# Substitutions in a nanobody directed at a Haladaptatus protein

The target was the halobacterial output domain-containing protein from Haladaptatus.

Target sequence: MNNQSNMGKSERAICQFEGNDRPSETVLEAVATVEETEPWNLQPPLYGSLDPDALDSLLMSETPPEQVAFAYLGHDVTVGCDGHVIVE

Starting nanobody sequence, numbered sequentially rather than by an antibody scheme: QVQLQESGGGLVQAGGSLRLSCAASGTIGSFTLVGWYRQAPGKERELVAGITGSGRTYYADSVKSRFTISRDNAKNTVYLQMNSLKPEDTAVYYCAAHDYGYSYKYYWGQGTQVTVSS

In silico complex, binder last:
């Protein structure tokens, strides 16, 4: 029996979305930073690319995926279950 | 659907204070920016302060340190405390809600006049 194989990444041990913001809000703030604007100025809305409620439900679940990747505003966005966001 | 009602405007001497209230009916989600905008005669409406459902705040440079935005979740009400008022703060102040993750739409209140006399 190998319990170590179930602890391959840090997000498995502490992977729950942290902080005051929902995953979708964290994504919008990250994209807004790259776009050098405020989240409420982003056009079109995130909803057109990915349902913000669905993203939040998935990443805030009891057993979230390690990460979610999608396209938004010409960026490749990756958001991890630990709250890490990469905008390329 | 969100309906907004402003109150608290009026006439005040320069250096004085006013507190504006924006009472919301309906659900304000965590994505909703509730902002205070103002429009002086001959000028465009500008965002002066805002607060999101998660509590993140924004202030225009012209009002920083003098204005404070806050939310009372139990009353579903957003407040704008305006201190050290100047004649250039004279404007109609509007409360607006924007669900910026979901749509382009703003829901506007009717506005309340703030007049600051010298």
């Amino acid at each position: 029996m190998n319990n170590q194989s179930n602890m391959g990444k840090s997000e498995r041990a502490i992977c729950q979305f942290e902080g005051n913001d929902r995953p979708s809000e964290t994504v919008l703030e990250a994209v807004a930073t790259v776009e050098e604007t405020e989240p409420w100025n982003l056009q079109p809305p995130l909803y057109g690319s990915l349902d913000p409620d669905a993203l939040d439900s998935l990443l805030m679940s009891e057993t979230p995926p390690e990460q979610v990747a999608f396209a938004y505003l010409g960026h490749d966005v990756t958001v991890g279950c630990d709250g890490h966001v990469i905008v390329e | 659907q969100v309906q907004l009602q402003e109150s608290g405007g009026g006439l005040v001497q320069a250096g004085g204070s006013l507190r504006l209230s924006c009472a919301a009916s309906g659900t304000i989600g965590s994505f909703t920016l509730v902002g205070w905008y103002r429009q002086a005669p001959g000028k465009e409406r500008e965002l002066v302060a805002g607060i999101t459902g998660s509590g993140r705040t924004y202030y225009a440079d012209s009002v920083k340190s003098r204005f404070t935005i806050s939310r009372d979740n139990a009353k579903n009400t957003v407040y704008l405390q305006m201190n050290s008022l100047k004649p250039e703060d004279t404007a109609v102040y509007y409360c607006a809600a924007h669900d910026y993750g979901y749509s382009y739409k703003y829901y506007w209140g009717q506005g309340t006049q703030v007049t600051v006399s010298s």

All structures and effects on binding described here were computed predictions, and none was measured.

1. Given Y102R, the model expected essentially unaltered binding. In the binder's CDR3 loop, Y102 had rested against target Y47, P52 and D53 and hydrogen-bonded to D53. Arginine kept the P52 contact and formed salt bridges with target D53 and D56, but it also lay near the positively charged target R22. Repulsion and lost packing may have offset the new attraction. The starting design remained the current lead.

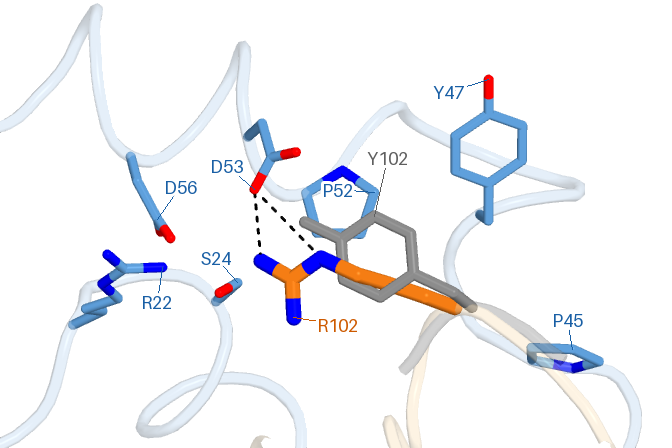
Y102R, with the old side chain in gray, the new one in orange, and target residues including R22, D53 and D56 in blue. In every panel, a dashed line is a polar contact in that particular model; the text goes by what most predictions agree on, which may be fewer bonds.

2. With F31N, the binder was predicted to bind the target more readily. In CDR1, F31 had lain against target R22, S24, E25, L28 and P52. The smaller asparagine retained the L28 contact and hydrogen-bonded to target S24, while binder T52 gained contact with target W40. This partly polar patch apparently suited an amide better than a large hydrophobic ring. The mutant became the current lead.

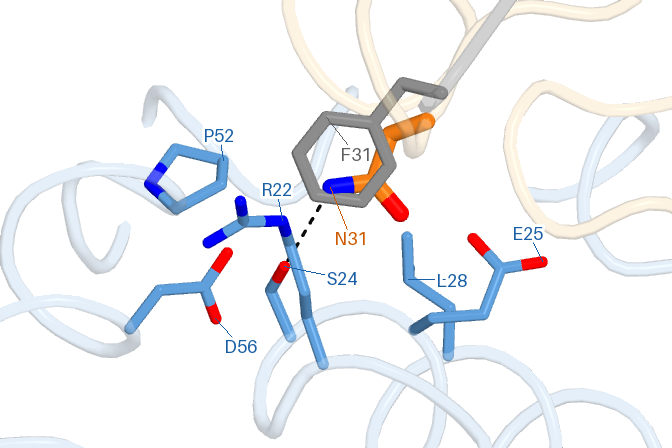
F31N beside target R22, S24, E25, L28 and P52.

3. If Y102I + Y104N were made, the model indicated, the binder would bind about equally well. In CDR3, I102 touched target Y47 in place of P52 and D53, and N104 kept only P45 of the target's Q43–P45 stretch. The pose shifted: binder Y100 left target P39 and W40, and binder N31 exchanged its hydrogen bond to target S24 for bonds to R22 and D53. Gains and losses seemed to balance, and neither substitution was kept.

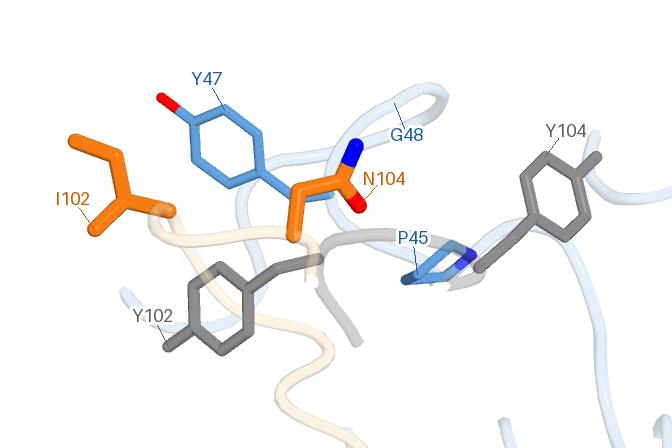
Y102I + Y104N near target P45, Y47 and G48, with the old binder laid onto the new pose.

4. When R56K was modeled, the complex was essentially unaffected. In the current lead, R56 of CDR2 leaned on target W40. Lysine instead lay against target E29 and formed salt bridges with target D21 and E29. Exposed ion pairs often yield little net energy because the charges must shed water to form them, which may explain the even exchange. Arginine was retained.

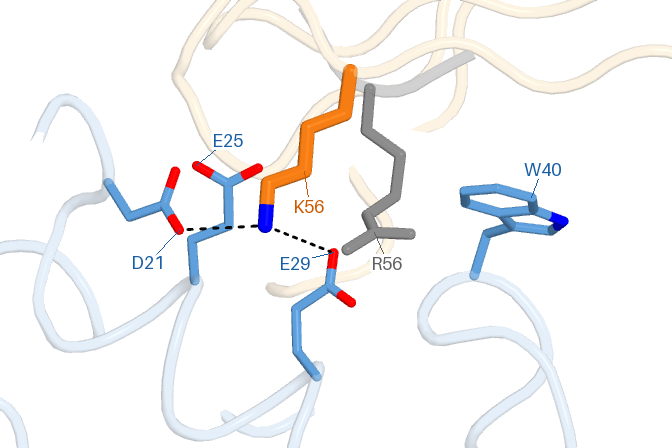
R56K with target D21, E25, E29 and W40.

5. Modeling suggested that, upon N31D + Y58D, the binder lost affinity. D31 preserved the contacts with target S24 and L28, and D58 in CDR2 still touched target W40, as the tyrosine had. However, D31 now sat near target E25, and D58 near target E38. Repulsion between like charges was a plausible cause, although the share of each substitution could not be separated. The mutant was discarded.

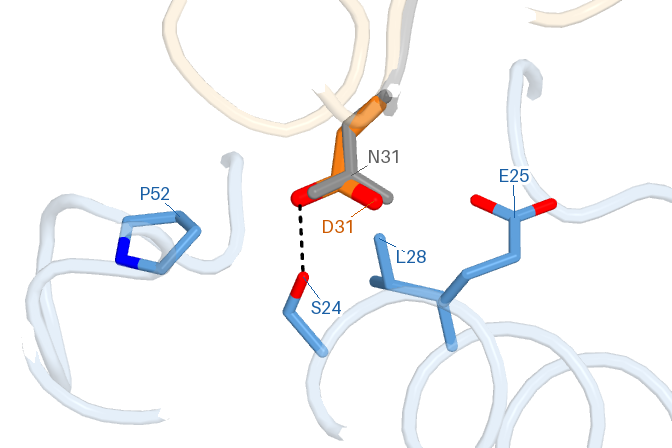
N31D among target S24, E25, L28 and P52.

6. Given Y58N + Y102W, the model expected greatly diminished binding. Binder Y58 had contacted target W40, while Y102 had touched target P52 and hydrogen-bonded to D53. The mutant could not be placed reliably on the target, so its new contacts were unknown. Removing one aromatic ring, enlarging the other, or both could have been responsible. The current lead was unchanged.

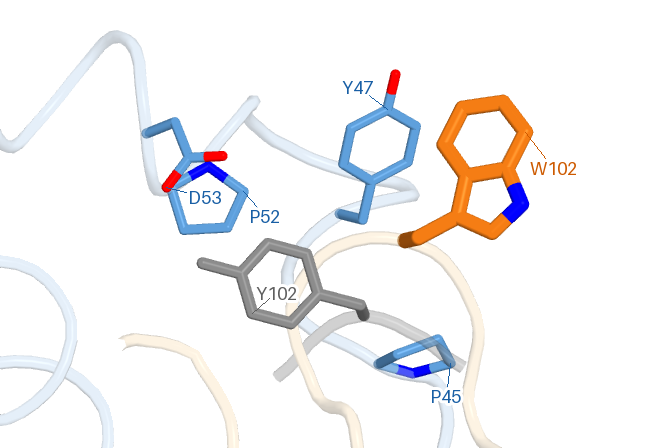
Y102W with target P45, Y47, P52 and D53.

7. Carrying R56F + Y102I, the binder was predicted to bind far less readily. Binder R56 had lain against target W40, and Y102 against target P52 and D53, but the mutant yielded no dependable arrangement. Isoleucine at 102 had been tolerated in mutant 3, and lysine at 56 in mutant 4. Suspicion therefore fell on losing a positive charge beside an acidic surface, although R56F was not tested alone. Both substitutions were dropped.

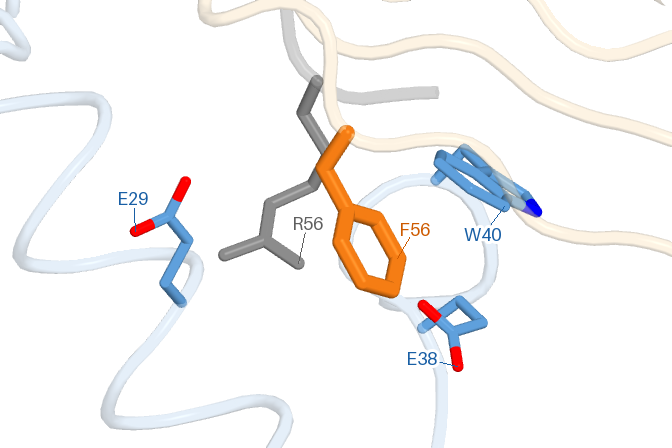
R56F near target E29, E38 and W40.

8. If Y100R were made, the binder would be expected to bind far worse. Y100 in CDR3 had rested on a hydrophobic patch formed by target L28, P39 and W40. With arginine, the model found no convincing binding mode. A flexible, charged side chain was probably a poor replacement for a flat ring on this surface, and tyrosine was kept.

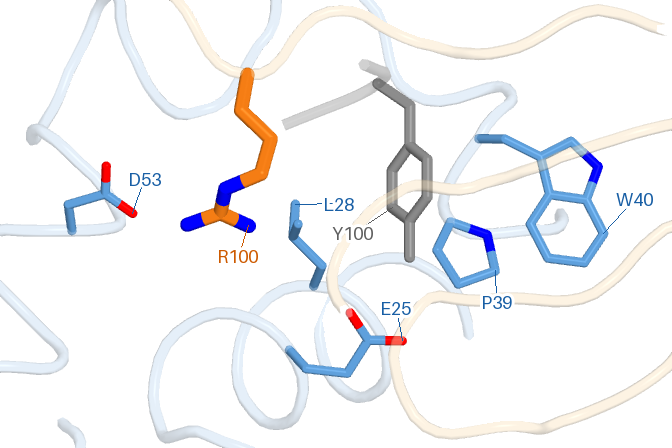
Y100R laid onto the earlier design's pose, near target E25, L28, P39 and W40.

9. When S30G + H98L was modeled, the complex was destabilized. Position 30 in CDR1 and position 98 in CDR3 only grazed the target, both before and after substitution, yet the pose shifted. Binder N31 traded target S24 for D53, and binder Y100 lost target P39 and W40. New contacts from binder L33 and the V34 backbone to those last two residues apparently did not compensate. The mutant was set aside.

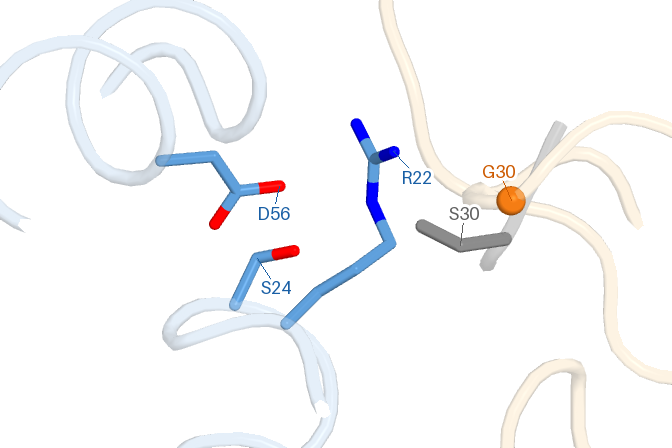
S30G with target R22, S24 and D56.

10. Modeling suggested that, upon Y104L, the binder retained its affinity. The tyrosine had lain along target Q43, P44 and P45, and leucine still reached Q43 and P45. An aliphatic side chain thus seemed adequate against this target loop. It offered no clear advantage, however, and Y104 stayed in the current lead.

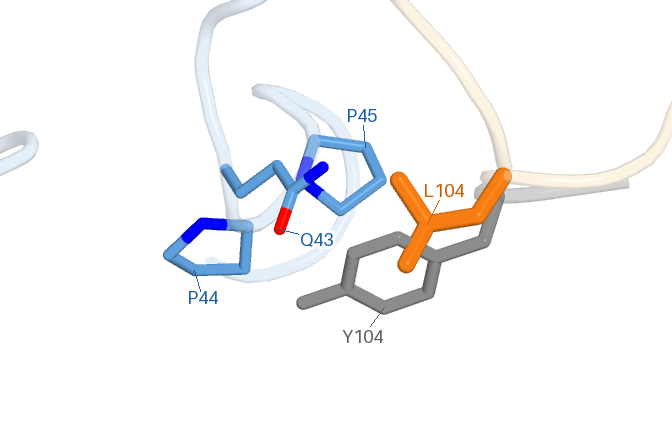
Y104L alongside target Q43, P44 and P45.

11. Given L33Y, the model expected sharply diminished binding. L33 in CDR1 had been one of several binder side chains gathered around target W40. No trustworthy placement emerged for the mutant, so contacts could not explain the loss. The tyrosine may have been too long or too polar for this site. Leucine was retained.

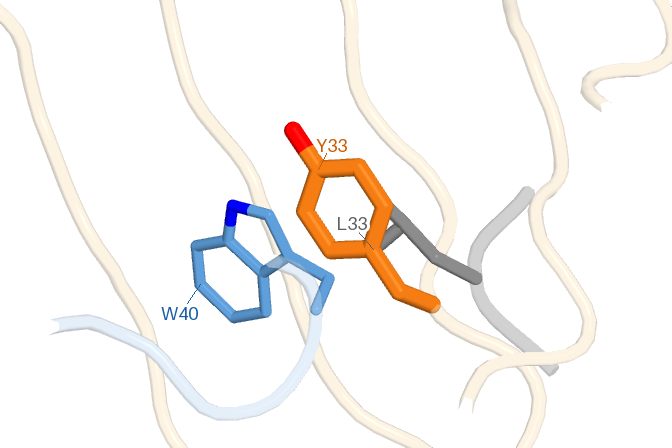
L33Y next to target W40.

12. With Y102R, now made in the lead containing N31, the binder was predicted to bind far more readily. Y102 had contacted target P52 and D53, whereas arginine lay against target Y47 and formed salt bridges with D51 and D53. Binder N31 and S54 also gained hydrogen bonds to target E25 and D21, respectively, and binder Y100 gained contact with E25. Unlike in mutant 1, the arginine avoided target R22, which may explain why the same substitution behaved so differently after F31N. This mutant became the current lead.

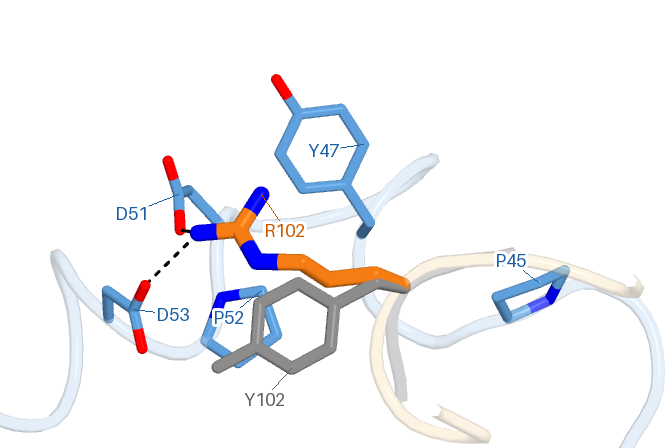
Y102R with target Y47, D51, P52 and D53.

13. If S30T + Y100F were made, binding was predicted to be about equally good. Threonine settled against target R22 and E25, which serine had only brushed. F100 kept target L28, P39 and W40 but lost the tyrosine's packing and hydrogen bond with target E25. Binder N31 also lost its bond to E25, while binder S54 switched to it from target D21. Here the ring at 100 seemed to matter more than its hydroxyl. Neither substitution was adopted.

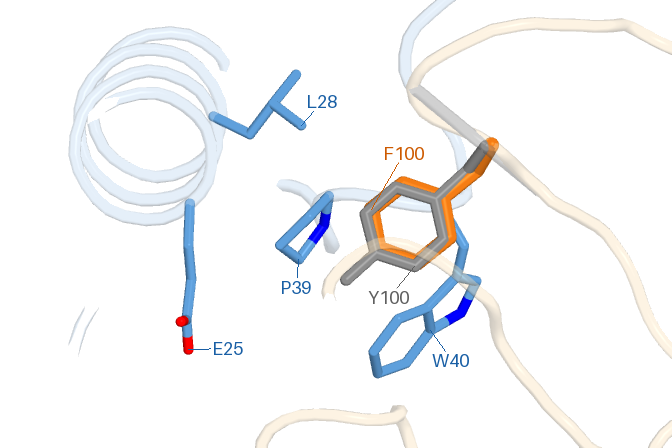
Y100F with target E25, L28, P39 and W40.

14. When S30G + V34R was modeled, the complex was stabilized. In CDR1, glycine barely reached target R22 and E25, much like serine, and neither valine nor arginine at 34 made a persistent target contact. Elsewhere, binder H98 gained contact with target W40, and binder Y104 hydrogen-bonded to the W40 backbone while leaving target P44. Direct contacts of the substituted residues did not explain the gain, which may have come from repositioned binder loops. Both substitutions entered the current lead, and neither could be credited alone.

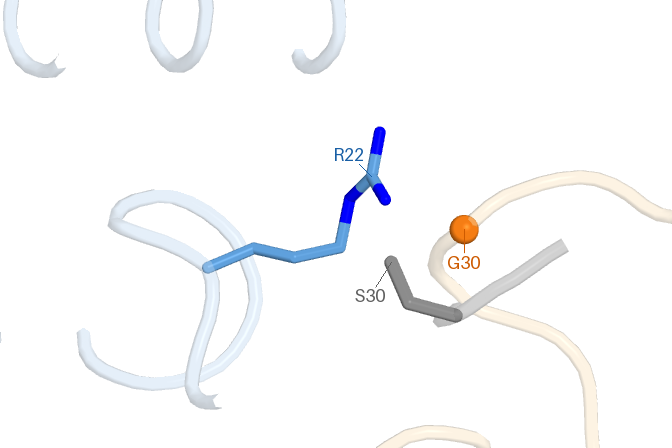
S30G near target R22.

15. Modeling suggested that, upon Y100F + G101S, the binder lost much of its affinity. S101 in CDR3 kept the glycine's backbone hydrogen bond with target Y47, added one with L46 and touched P52. However, binder positions 100 and 31 lost their hydrogen bonds to target E25, and binder H98 and Y104 lost their contacts with target W40. Serine may have strained a loop shape that suited glycine, but Y100F could also have cost more here than in mutant 13. The pair was rejected.

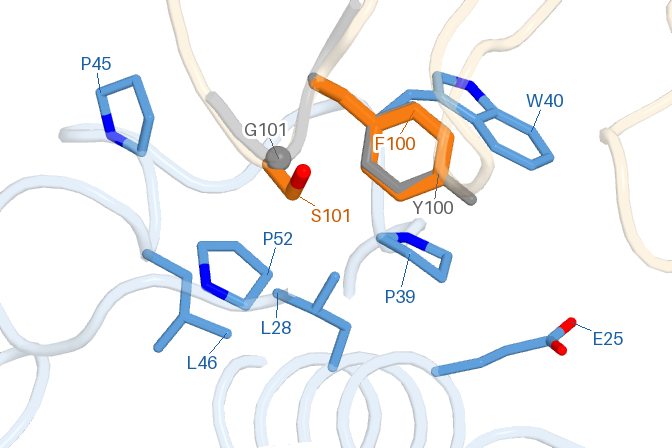
Y100F + G101S with target E25, L28, W40, L46 and P52.

16. Given L33F, the model expected little change in binding. Phenylalanine contacted target W40, as leucine had. The binder's G30 backbone gained a hydrogen bond to target R22 and binder Y104 regained target P44, while binder H98 and Y104 lost their W40 contacts. Tolerance of this ring suggested that the hydroxyl had been the difficulty in mutant 11, although the leads differed. L33 was kept.

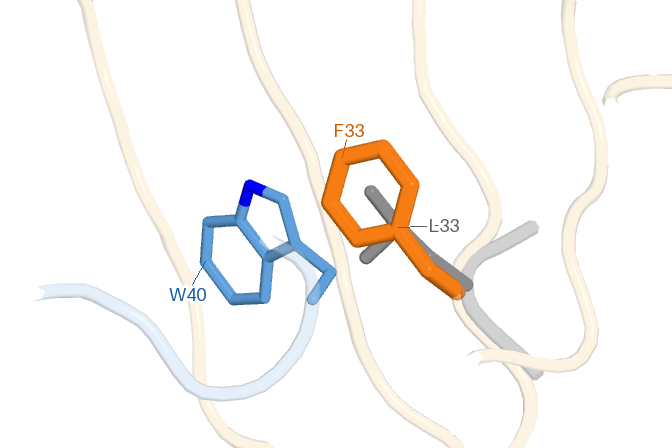
L33F beside target W40.

17. Bearing Y100F + R102Y, the binder was predicted to bind much less readily. The restored Y102 lay against target Y47, P52 and D53, but offered only hydrogen bonds to D51 and D53 where arginine had formed salt bridges. F100 kept its hydrophobic contacts, while both it and binder N31 lacked the former bonds to target E25. Loss of the charge at 102 was a likely cause, consistent with mutant 12, although Y100F may have contributed. The current lead stood.

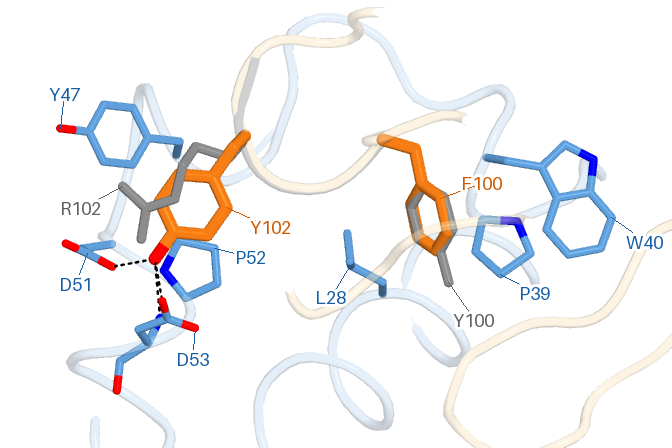
Y100F + R102Y with target L28, W40, Y47, D51 and D53.

18. If Y100E were made, the model indicated, the binder would bind far worse. Y100 had covered target L28, P39 and W40 and hydrogen-bonded to target E25. The glutamate mutant had no well-defined position on the target. It presumably both gave up the ring's packing and brought a negative charge toward E25. The substitution was not kept.

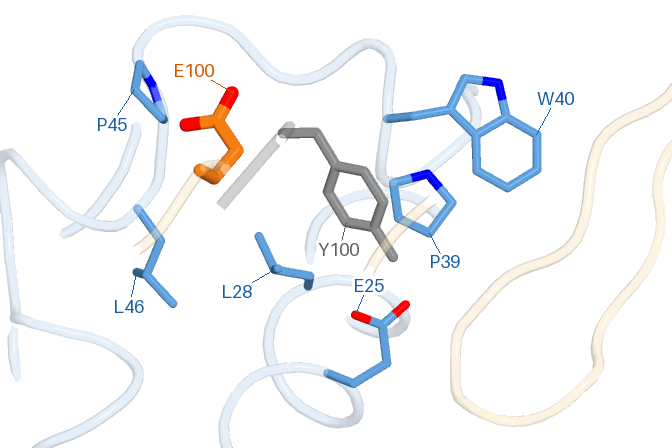
Y100E laid onto the earlier design's pose, near target E25, L28, P39 and W40.

The best design overall was mutant 14, which carried S30G + F31N + V34R + Y102R. Its interface was modeled with confidence, and it was predicted to bind far better than the starting nanobody.

Final sequence: QVQLQESGGGLVQAGGSLRLSCAASGTIGGNTLRGWYRQAPGKERELVAGITGSGRTYYADSVKSRFTISRDNAKNTVYLQMNSLKPEDTAVYYCAAHDYGRSYKYYWGQGTQVTVSS

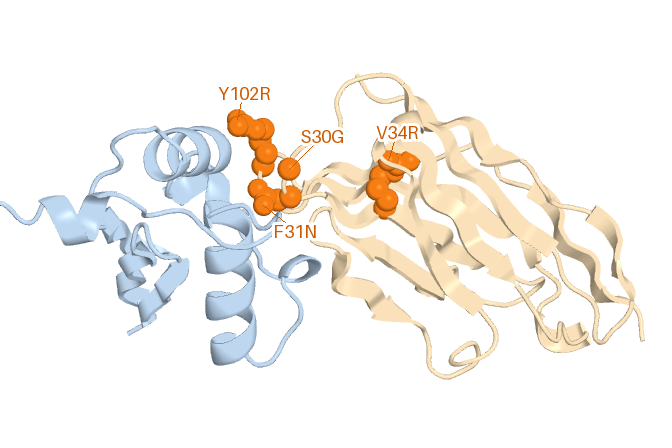
The whole final complex, with the target in pale blue, the binder in pale orange, and side chains that differ from the start as orange spheres.

The predictions favored a binder that covered the target's L28, P39 and W40 patch and complemented the acidic residues around it. Binder position 100 called for an aromatic ring, most safely tyrosine, while binder L33, T52, R56, Y58 and H98 surrounded target W40. Asparagine was preferred at binder position 31, where it hydrogen-bonded to target S24 and E25. With N31 present, arginine was favored at 102, pairing with target D51 and D53. Glycine was the safer choice at 101, whose backbone bonded to target Y47. Binder G30 and R34 helped when introduced together, probably indirectly. There was some latitude for lysine at binder position 56, phenylalanine at 33 and leucine at 104.

The predictions disfavored a charge of either sign at binder position 100 and tyrosine at 33. With less certainty, because the substitutions came in pairs, they also argued against placing acidic side chains near target E25 and E38, replacing binder Y58 with a small polar residue or H98 with leucine, and removing the positive charge at binder position 56 or 102.